The binder covered a broad surface of a 2'-5' RNA ligase family protein from Hyphomonas. Its long first strand ran between two target strands, pairing with both and reaching into a hydrophobic pocket. A binder helix lay against a target helix, a short strand paired with another strand edge, and the acidic tail crossed nearby loops. All structures here were modeled, so every effect on binding is a prediction rather than a measurement.

Target sequence: MVIKALALAQGAPAYQAHLTLGTLEQAASDLSEVIAALRGLVLEPTGIAETDVFTKSLFVQFEASTPLLAARSQLEKLPGFRPGRAFDPHISLCYGAPPEGSAAQRDVQDLLSAPVRFDRLVAVNITLPIESYADVMAWSVAGTY

Starting binder: GRPPRPRVRAGLISLLPLARIRPSPAAAEEYERRRRHLRRYELPMPNGGTQTRTRLPGYPPPEPADPDDDNAI

Predicted complex (target, then binder):
């Protein structure tokens, strides 16, 4: 898997691939309306992006499909929703400076060649801001749905 | 320098990928054609750096990433 390969090349531990829907003040929340908006979700990739921000160093972007936006809208209505910039659905492929190399680049570009099926919602306890892999390794799952 | 941002506990709500969907041969050829026409963008960062975006054709130009966006994990 691309995330595992990139983490190995960085000398970092692998983390669970995920598409962030948003953040709440607490992980323990009633997500029933969010879950109800999501059934058999399949998303098309739209692009690859790189920035010099630790949490957005290399990521694949996805279409903001109607069911995904409906789920995000339900999350935005919950008390304790943490507001941010415009919703940019993506999966981070690594954190911090990505490894250089043509093999890793081809594996990343191949992500644009197939849609992805999503099937579970997860709530994770985190501490913000996320500025290092130590912050990532402190994540603890609060619930899977 | 600027003071460190205060650390706060939060809940990250995410979808987990299950699988990539294997395309038919016709769909795979279409994905390959779209990849040959990728558009590249260099955008400014609010912190003075740059970001690179590579987009399949037919999608609007992306908005620049914000390094202070806690939802961008």
């Amino acid at each position: 898997m691309v995330i595992k390969a990139l983490a190995l090349a960085q000398g970092a531990p692998a983390y669970q691939a995920h598409l962030t829907l948003g953040t709440l003040e607490q992980a323990a929340s009633d997500l029933s309306e969010v879950i109800a908006a999501l059934r058999g979700l399949v998303l098309e990739p739209t692009g690859i992006a790189e920035t010099d921000v630790f949490t957005k160093s290399l990521f694949v972007q996805f279409e903001a499909s109607t069911p995904l936006l409906a789920a995000r809208s339900q999350l935005e209505k919950l008390p304790g929703f943490r507001p941010g910039r415009a919703f940019d659905p993506h999966i981070s492929l690594c954190y911090g400076a990505p490894p250089e190399g043509s093999a890793a680049q081809r594996d990343v570009q191949d992500l644009l060649s197939a849609p992805v099926r999503f099937d579970r919602l997860v709530a994770v306890n985190i501490t913000l801001p996320i500025e290092s892999y130590a912050d990532v390794m402190a994540w603890s799952v609060a619930g899977t749905y | 320098g600027r003071p460190p941002r205060p650390r706060v506990r939060a809940g990250l709500i995410s979808l987990l990928p299950l699988a990539r969907i294997r395309p038919s041969p016709a769909a795979a050829e279409e994905y390959e054609r779209r990849r040959r026409h990728l558009r590249r963008y260099e955008l400014p960062m609010p912190n003075g750096g740059t970001q690179t975006r590579t987009r399949l054709p037919g999608y609007p130009p992306p908005e620049p990433a914000d390094p202070d966006d806690d939802n961008a994990i």

Each variant was made from the best binder so far, called the parent, and compared with it. Substitutions always refer to binder positions.

## Variant 1

With R7->L + L15->S, predicted binding was weaker. Binder L15 had nestled among target L19, L38, F118 and L121, whereas serine hydrogen-bonded to target D119. Position 7 traded its salt bridge with target D135 for contacts around I126 and L128, and the binder shifted. Emptying the hydrophobic pocket was a plausible cost, though either substitution could have contributed.

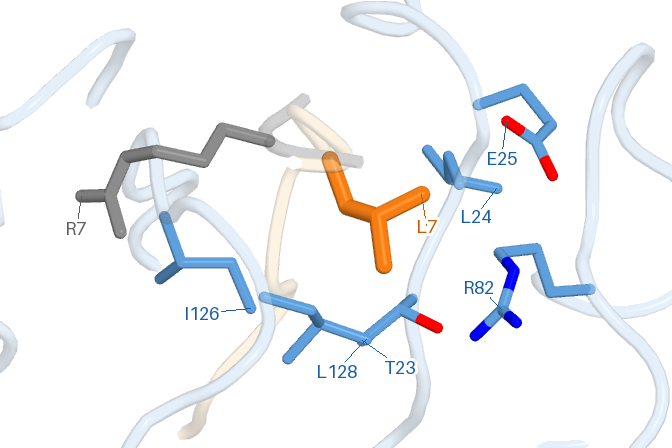
R7->L near target E25, R82, I126 and L128, with the old binder overlaid on the new pose (old side chain gray, new orange, target blue). Here and below, any dashes link polar atoms that lie close in one sampled model; some don't hold up in repeat predictions, and the text doesn't count them.

## Variant 2

R9->K + L56->E + A72->G was computed to be unfavorable. Binder L56 had touched target T46 and L112 and made a backbone hydrogen bond to T46; glutamate, a poor partner for nonpolar surfaces, only grazed T46. Glycine at 72 lost a hydrogen bond to target T55 and packing against K56. Position 9 remained peripheral.

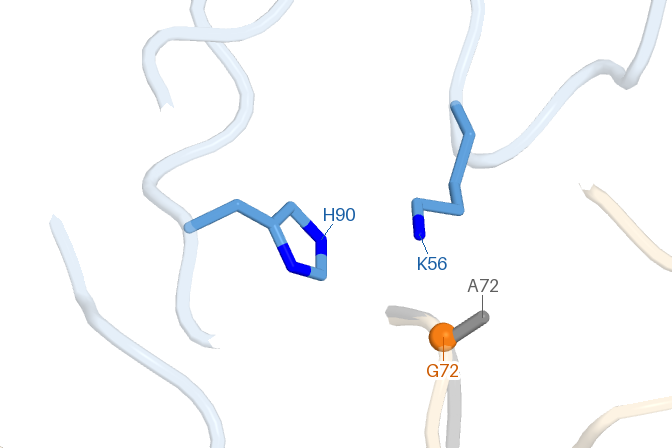
A72->G beside target K56 and H90.

## Variant 3

R9->I + R35->Q was predicted to weaken binding. Binder R35 had formed a salt bridge with target D110 and a hydrogen bond with S113, while neutral glutamine bonded only to the backbone of target Q109. Position 9 again had little contact, making the helix substitution the likelier cause.

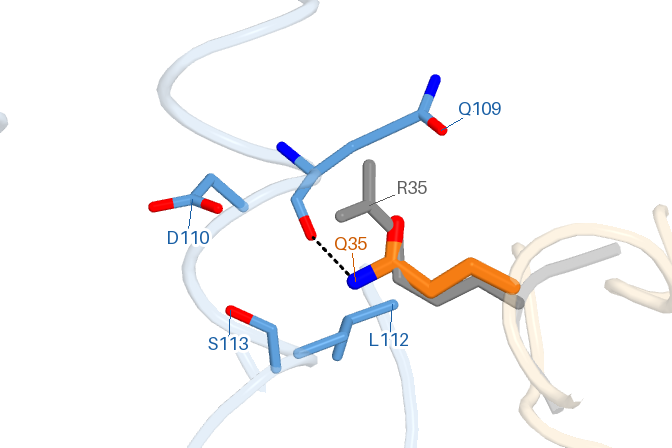
R35->Q with target Q109, D110, L112 and S113.

## Variant 4

Predicted binding was weaker for P6->A + L38->R + L56->F. Arginine at binder position 38 gave up leucine's packing against target L112. Phenylalanine kept the contacts of position 56 and added target P45, but neighboring binder R55 lost its hydrogen bond to target T46, perhaps through accommodating the larger ring. Position 6 stayed at the margin.

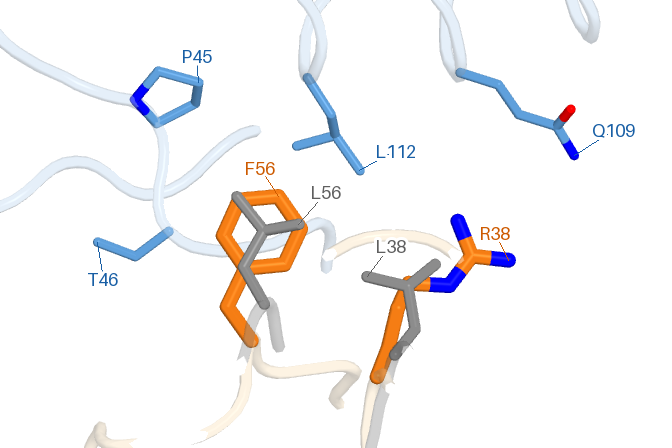
L56->F + L38->R near target P45, T46, Q109 and L112.

## Variant 5

The pair G11->V + R20->E was computed to be unfavorable. Valine added contacts with target Q26, A27 and A123. Binder R20, however, had bonded to the backbone of target D110 and touched A114, and glutamate found no lasting partner. Binder A19 and I21 also lost backbone pairing, suggesting that this end of the strand had loosened.

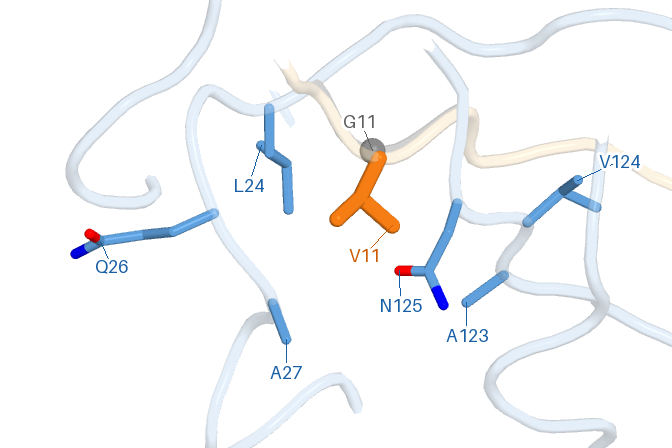
G11->V among target L24, Q26, A27 and A123.

## Variant 6

I13->L + R55->L was predicted to strengthen binding, and this variant became the parent. Binder L13 kept isoleucine's backbone bonds and its pocket of target L24, L31, L75, L121 and A123. Leucine at 55 gave up hydrogen bonds to target T46 and Q61. Because leucine branches farther from the backbone than isoleucine, it may have fitted the pocket more comfortably, but the contacts did not settle which substitution helped.

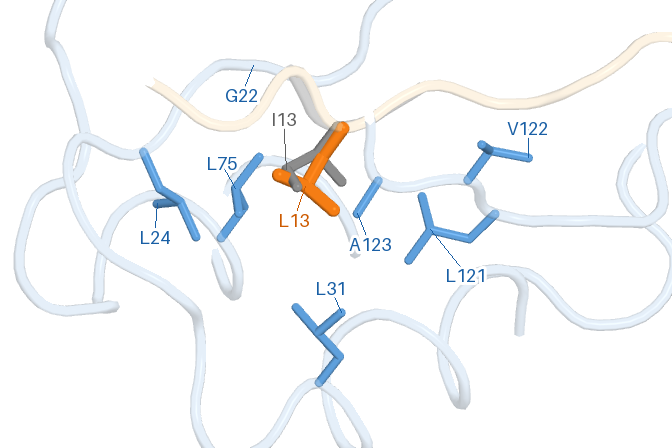
I13->L among target L24, L31, L75, L121 and A123.

## Variant 7

P62->V + N71->D left predicted binding about the same, so the parent was retained. Binder N71 had hydrogen-bonded to target T23 and R82; aspartate instead formed a salt bridge with target R72. One polar arrangement apparently compensated for the other, while position 62 hardly met the target.

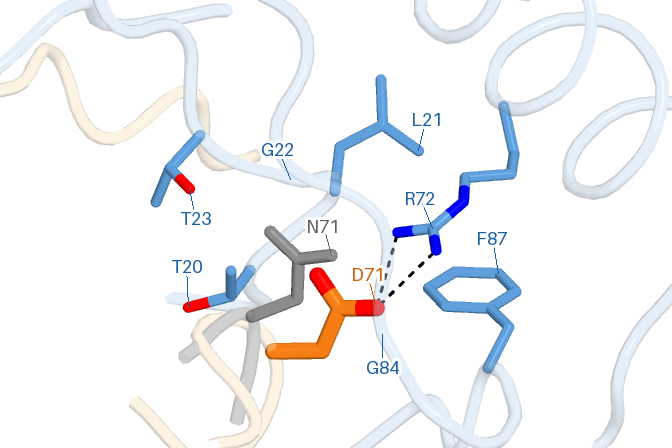
N71->D with target G22, T23 and R72.

## Variant 8

For Y31->F + R35->K + L55->K, predicted binding was weaker. Without its hydroxyl, position 31 lost hydrogen bonds to target Q109 and D110. Binder K35 gained a salt bridge with target D110, and binder K55 restored bonds to target T46 and Q61, while binder E32 lost its bridge to target R106. The new polar contacts may not have repaid those losses and the cost of shedding water.

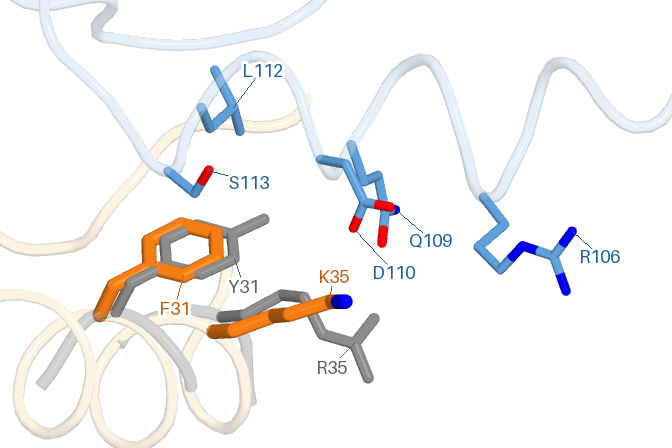
Y31->F + R35->K beside target R106, Q109, D110, L112 and S113.

## Variant 9

L12->Y + Y31->R + T54->Y was computed to be neutral and was not kept. Tyrosine at 12 exchanged packing on target T20 and T23 for H18, V124 and W139. Arginine at 31 left the target helix for a salt bridge with target E44. Positions 12 and 54 both preserved their backbone pairing, which may explain why larger side chains were tolerated.

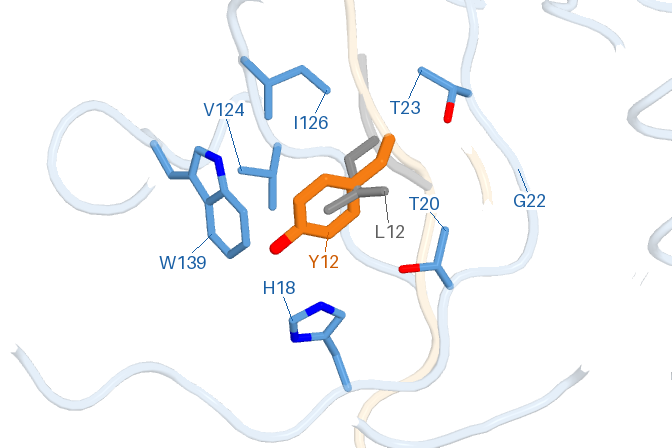
L12->Y near target H18, T20, T23, V124, I126 and W139.

## Variant 10

Predicted binding hardly changed with L15->V + L38->R, and the parent stood. The smaller valine still reached target L19 and F118, though no longer target L38 or L121. Arginine at binder position 38 hydrogen-bonded to target Q109, replacing a leucine that had little contact to lose in this parent.

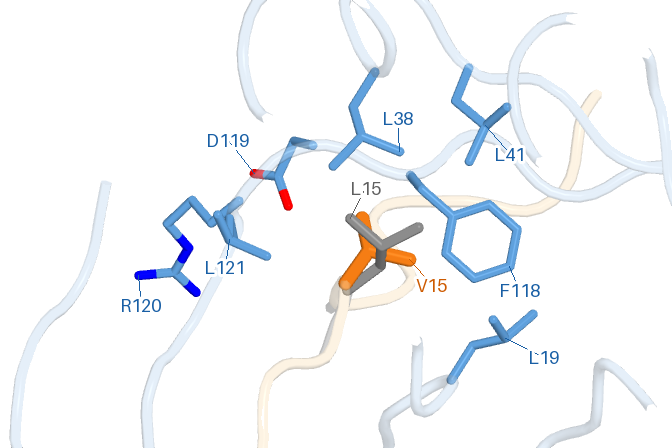
L15->V among target L19, L38, F118 and L121.

## Variant 11

L15->I + I21->L + E63->L made no clear difference to predicted binding and was set aside. Isoleucine at 15 preserved all of leucine's pocket contacts, leucine at 21 still rested on target V42 and P115, and position 63 only brushed target A86. Together with the serine and valine variants, this suggested that hydrophobic character mattered more than exact shape at 15.

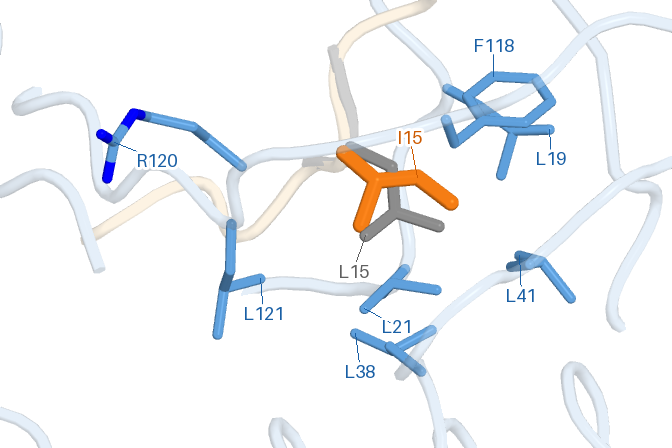
L15->I surrounded by target L19, L38, F118 and L121.

## Variant 12

With D70->W + A72->Q, predicted binding was essentially unchanged, and neither was carried forward. Tryptophan abandoned aspartate's salt bridge with target R82 and lay against target T51 and K56. Glutamine kept the backbone bond to target T55 and added a hydrogen bond to A86. The tail seemed able to settle in alternative arrangements.

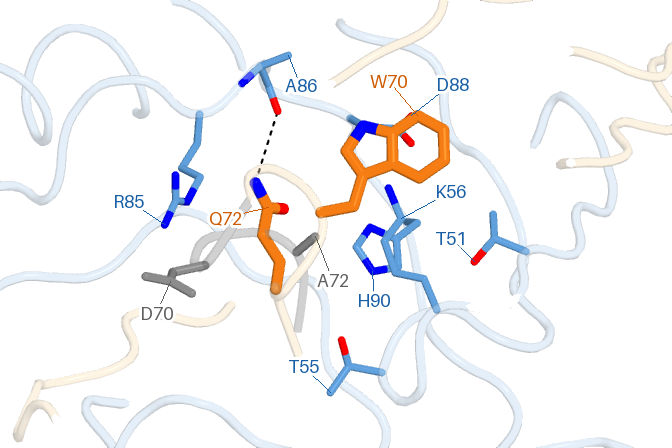
D70->W + A72->Q near target T51, T55, K56 and A86, with the old binder overlaid on the new pose.

## Variant 13

L18->P + E63->Q was predicted to weaken binding. Binder L18 had paired with the backbone of target R117. Proline, which lacks an amide hydrogen, lost that bond and moved against target A17, I91 and F118, where binder P17 had sat. Binder L16 also lost a backbone bond to target D119. Since position 63 had scarcely touched the target, disrupted strand pairing was the likely cause.

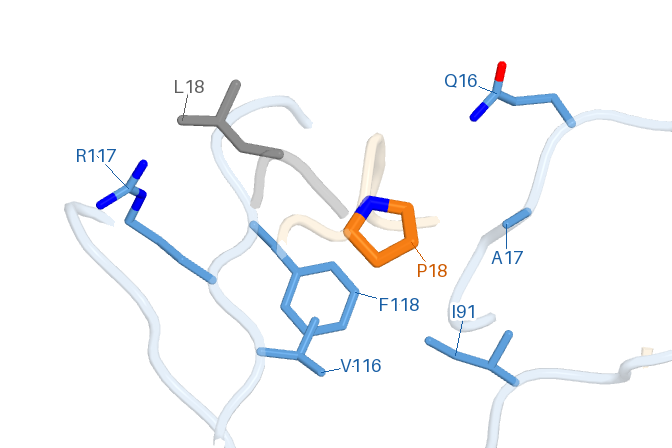
L18->P near target A17, I91, R117 and F118, with the old binder overlaid on the new pose.

## Variant 14

R35->M + D66->E was computed to be roughly neutral, leaving the parent in place. In this parent, binder R35 hydrogen-bonded to target Q109 but sat near the like-charged R106. Methionine removed both the bond and the possible repulsion, and packed against target Q109, L112 and S113, perhaps an even trade. Position 66 still touched target R85.

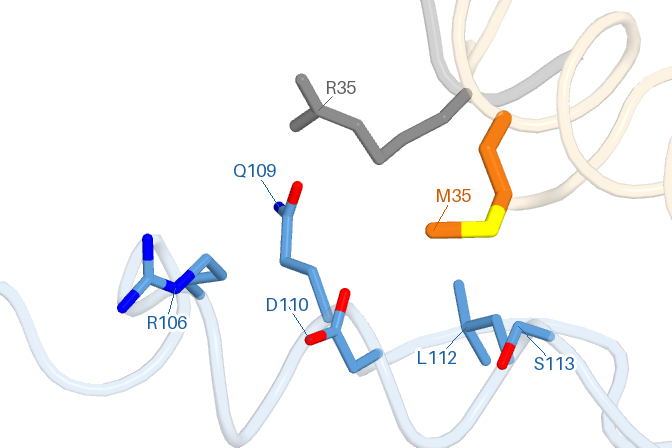
R35->M beside target R106, Q109, L112 and S113.

## Variant 15

Predicted binding was weaker after A10->P + Y59->F. Proline retained alanine's contacts with target I126 and L128 and added R82, while phenylalanine rested on target T46 as tyrosine had. These contacts did not explain the result, although proline's restricted backbone may have strained the strand.

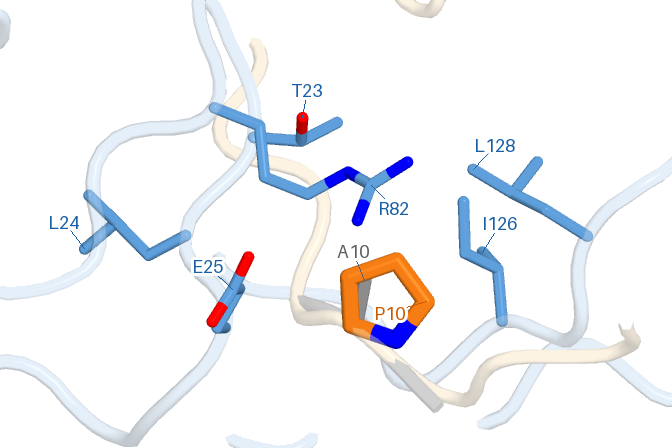
A10->P with target R82, I126 and L128.

## Variant 16

Y31->F + Q51->E + R53->Q was computed to be favorable, and all three were kept. Phenylalanine lost tyrosine's hydrogen bonds but stayed against target L112 and S113. Glutamine at 53 removed a positive charge near target K56, at the price of a salt bridge with D88. Glutamate at 51 still touched target T51 but lay near the acidic D88. Relief of repulsion at 53 may have helped, as may new packing of binder M45 and P67 on target V53. No substitution was isolated, and Y31->F had also appeared in an unfavorable variant.

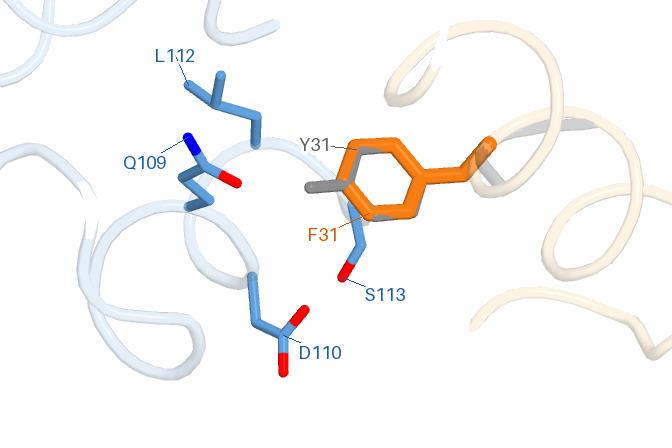
Y31->F beside target Q109, D110, L112 and S113.

## The resulting binder

The best design was variant 16, carrying I13->L + Y31->F + Q51->E + R53->Q + R55->L. Its predicted binding was far stronger than that of the starting binder, and its interface was modeled with confidence.

Final binder: GRPPRPRVRAGLLSLLPLARIRPSPAAAEEFERRRRHLRRYELPMPNGGTETQTLLPGYPPPEPADPDDDNAI

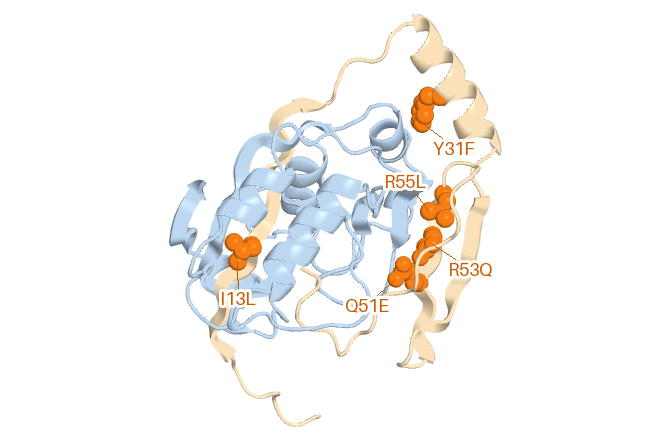
The whole final complex, with the target pale blue, the binder pale orange and side chains that differ from the start as orange spheres.

## What this target wants

The predictions favored an intact first strand, with binder positions 8 to 21 supplying backbone pairing and hydrophobic anchors. The best design had leucine at 13, against target L24, L31, L75 and L121. Leucine, isoleucine or valine served at 15, beside target L19 and F118. Variants with serine at 15, proline at 10 or 18, or valine at 11 together with glutamate at 20 had weaker predicted binding, which argued for avoiding them.

Around target L112 and T46, the favored combination placed phenylalanine at binder position 31 and kept leucine at 56, where variants carrying glutamate or phenylalanine fared worse. The short strand kept its backbone bonds at 52 and 54, with uncharged residues replacing the arginines at 53 and 55. The tail tolerated several side chains at 66 and 70 to 72, although glycine at 72 belonged to an unfavorable variant. Overall, the predictions favored preserving strand pairing and nonpolar packing, and did not reliably reward an added hydrogen bond or salt bridge.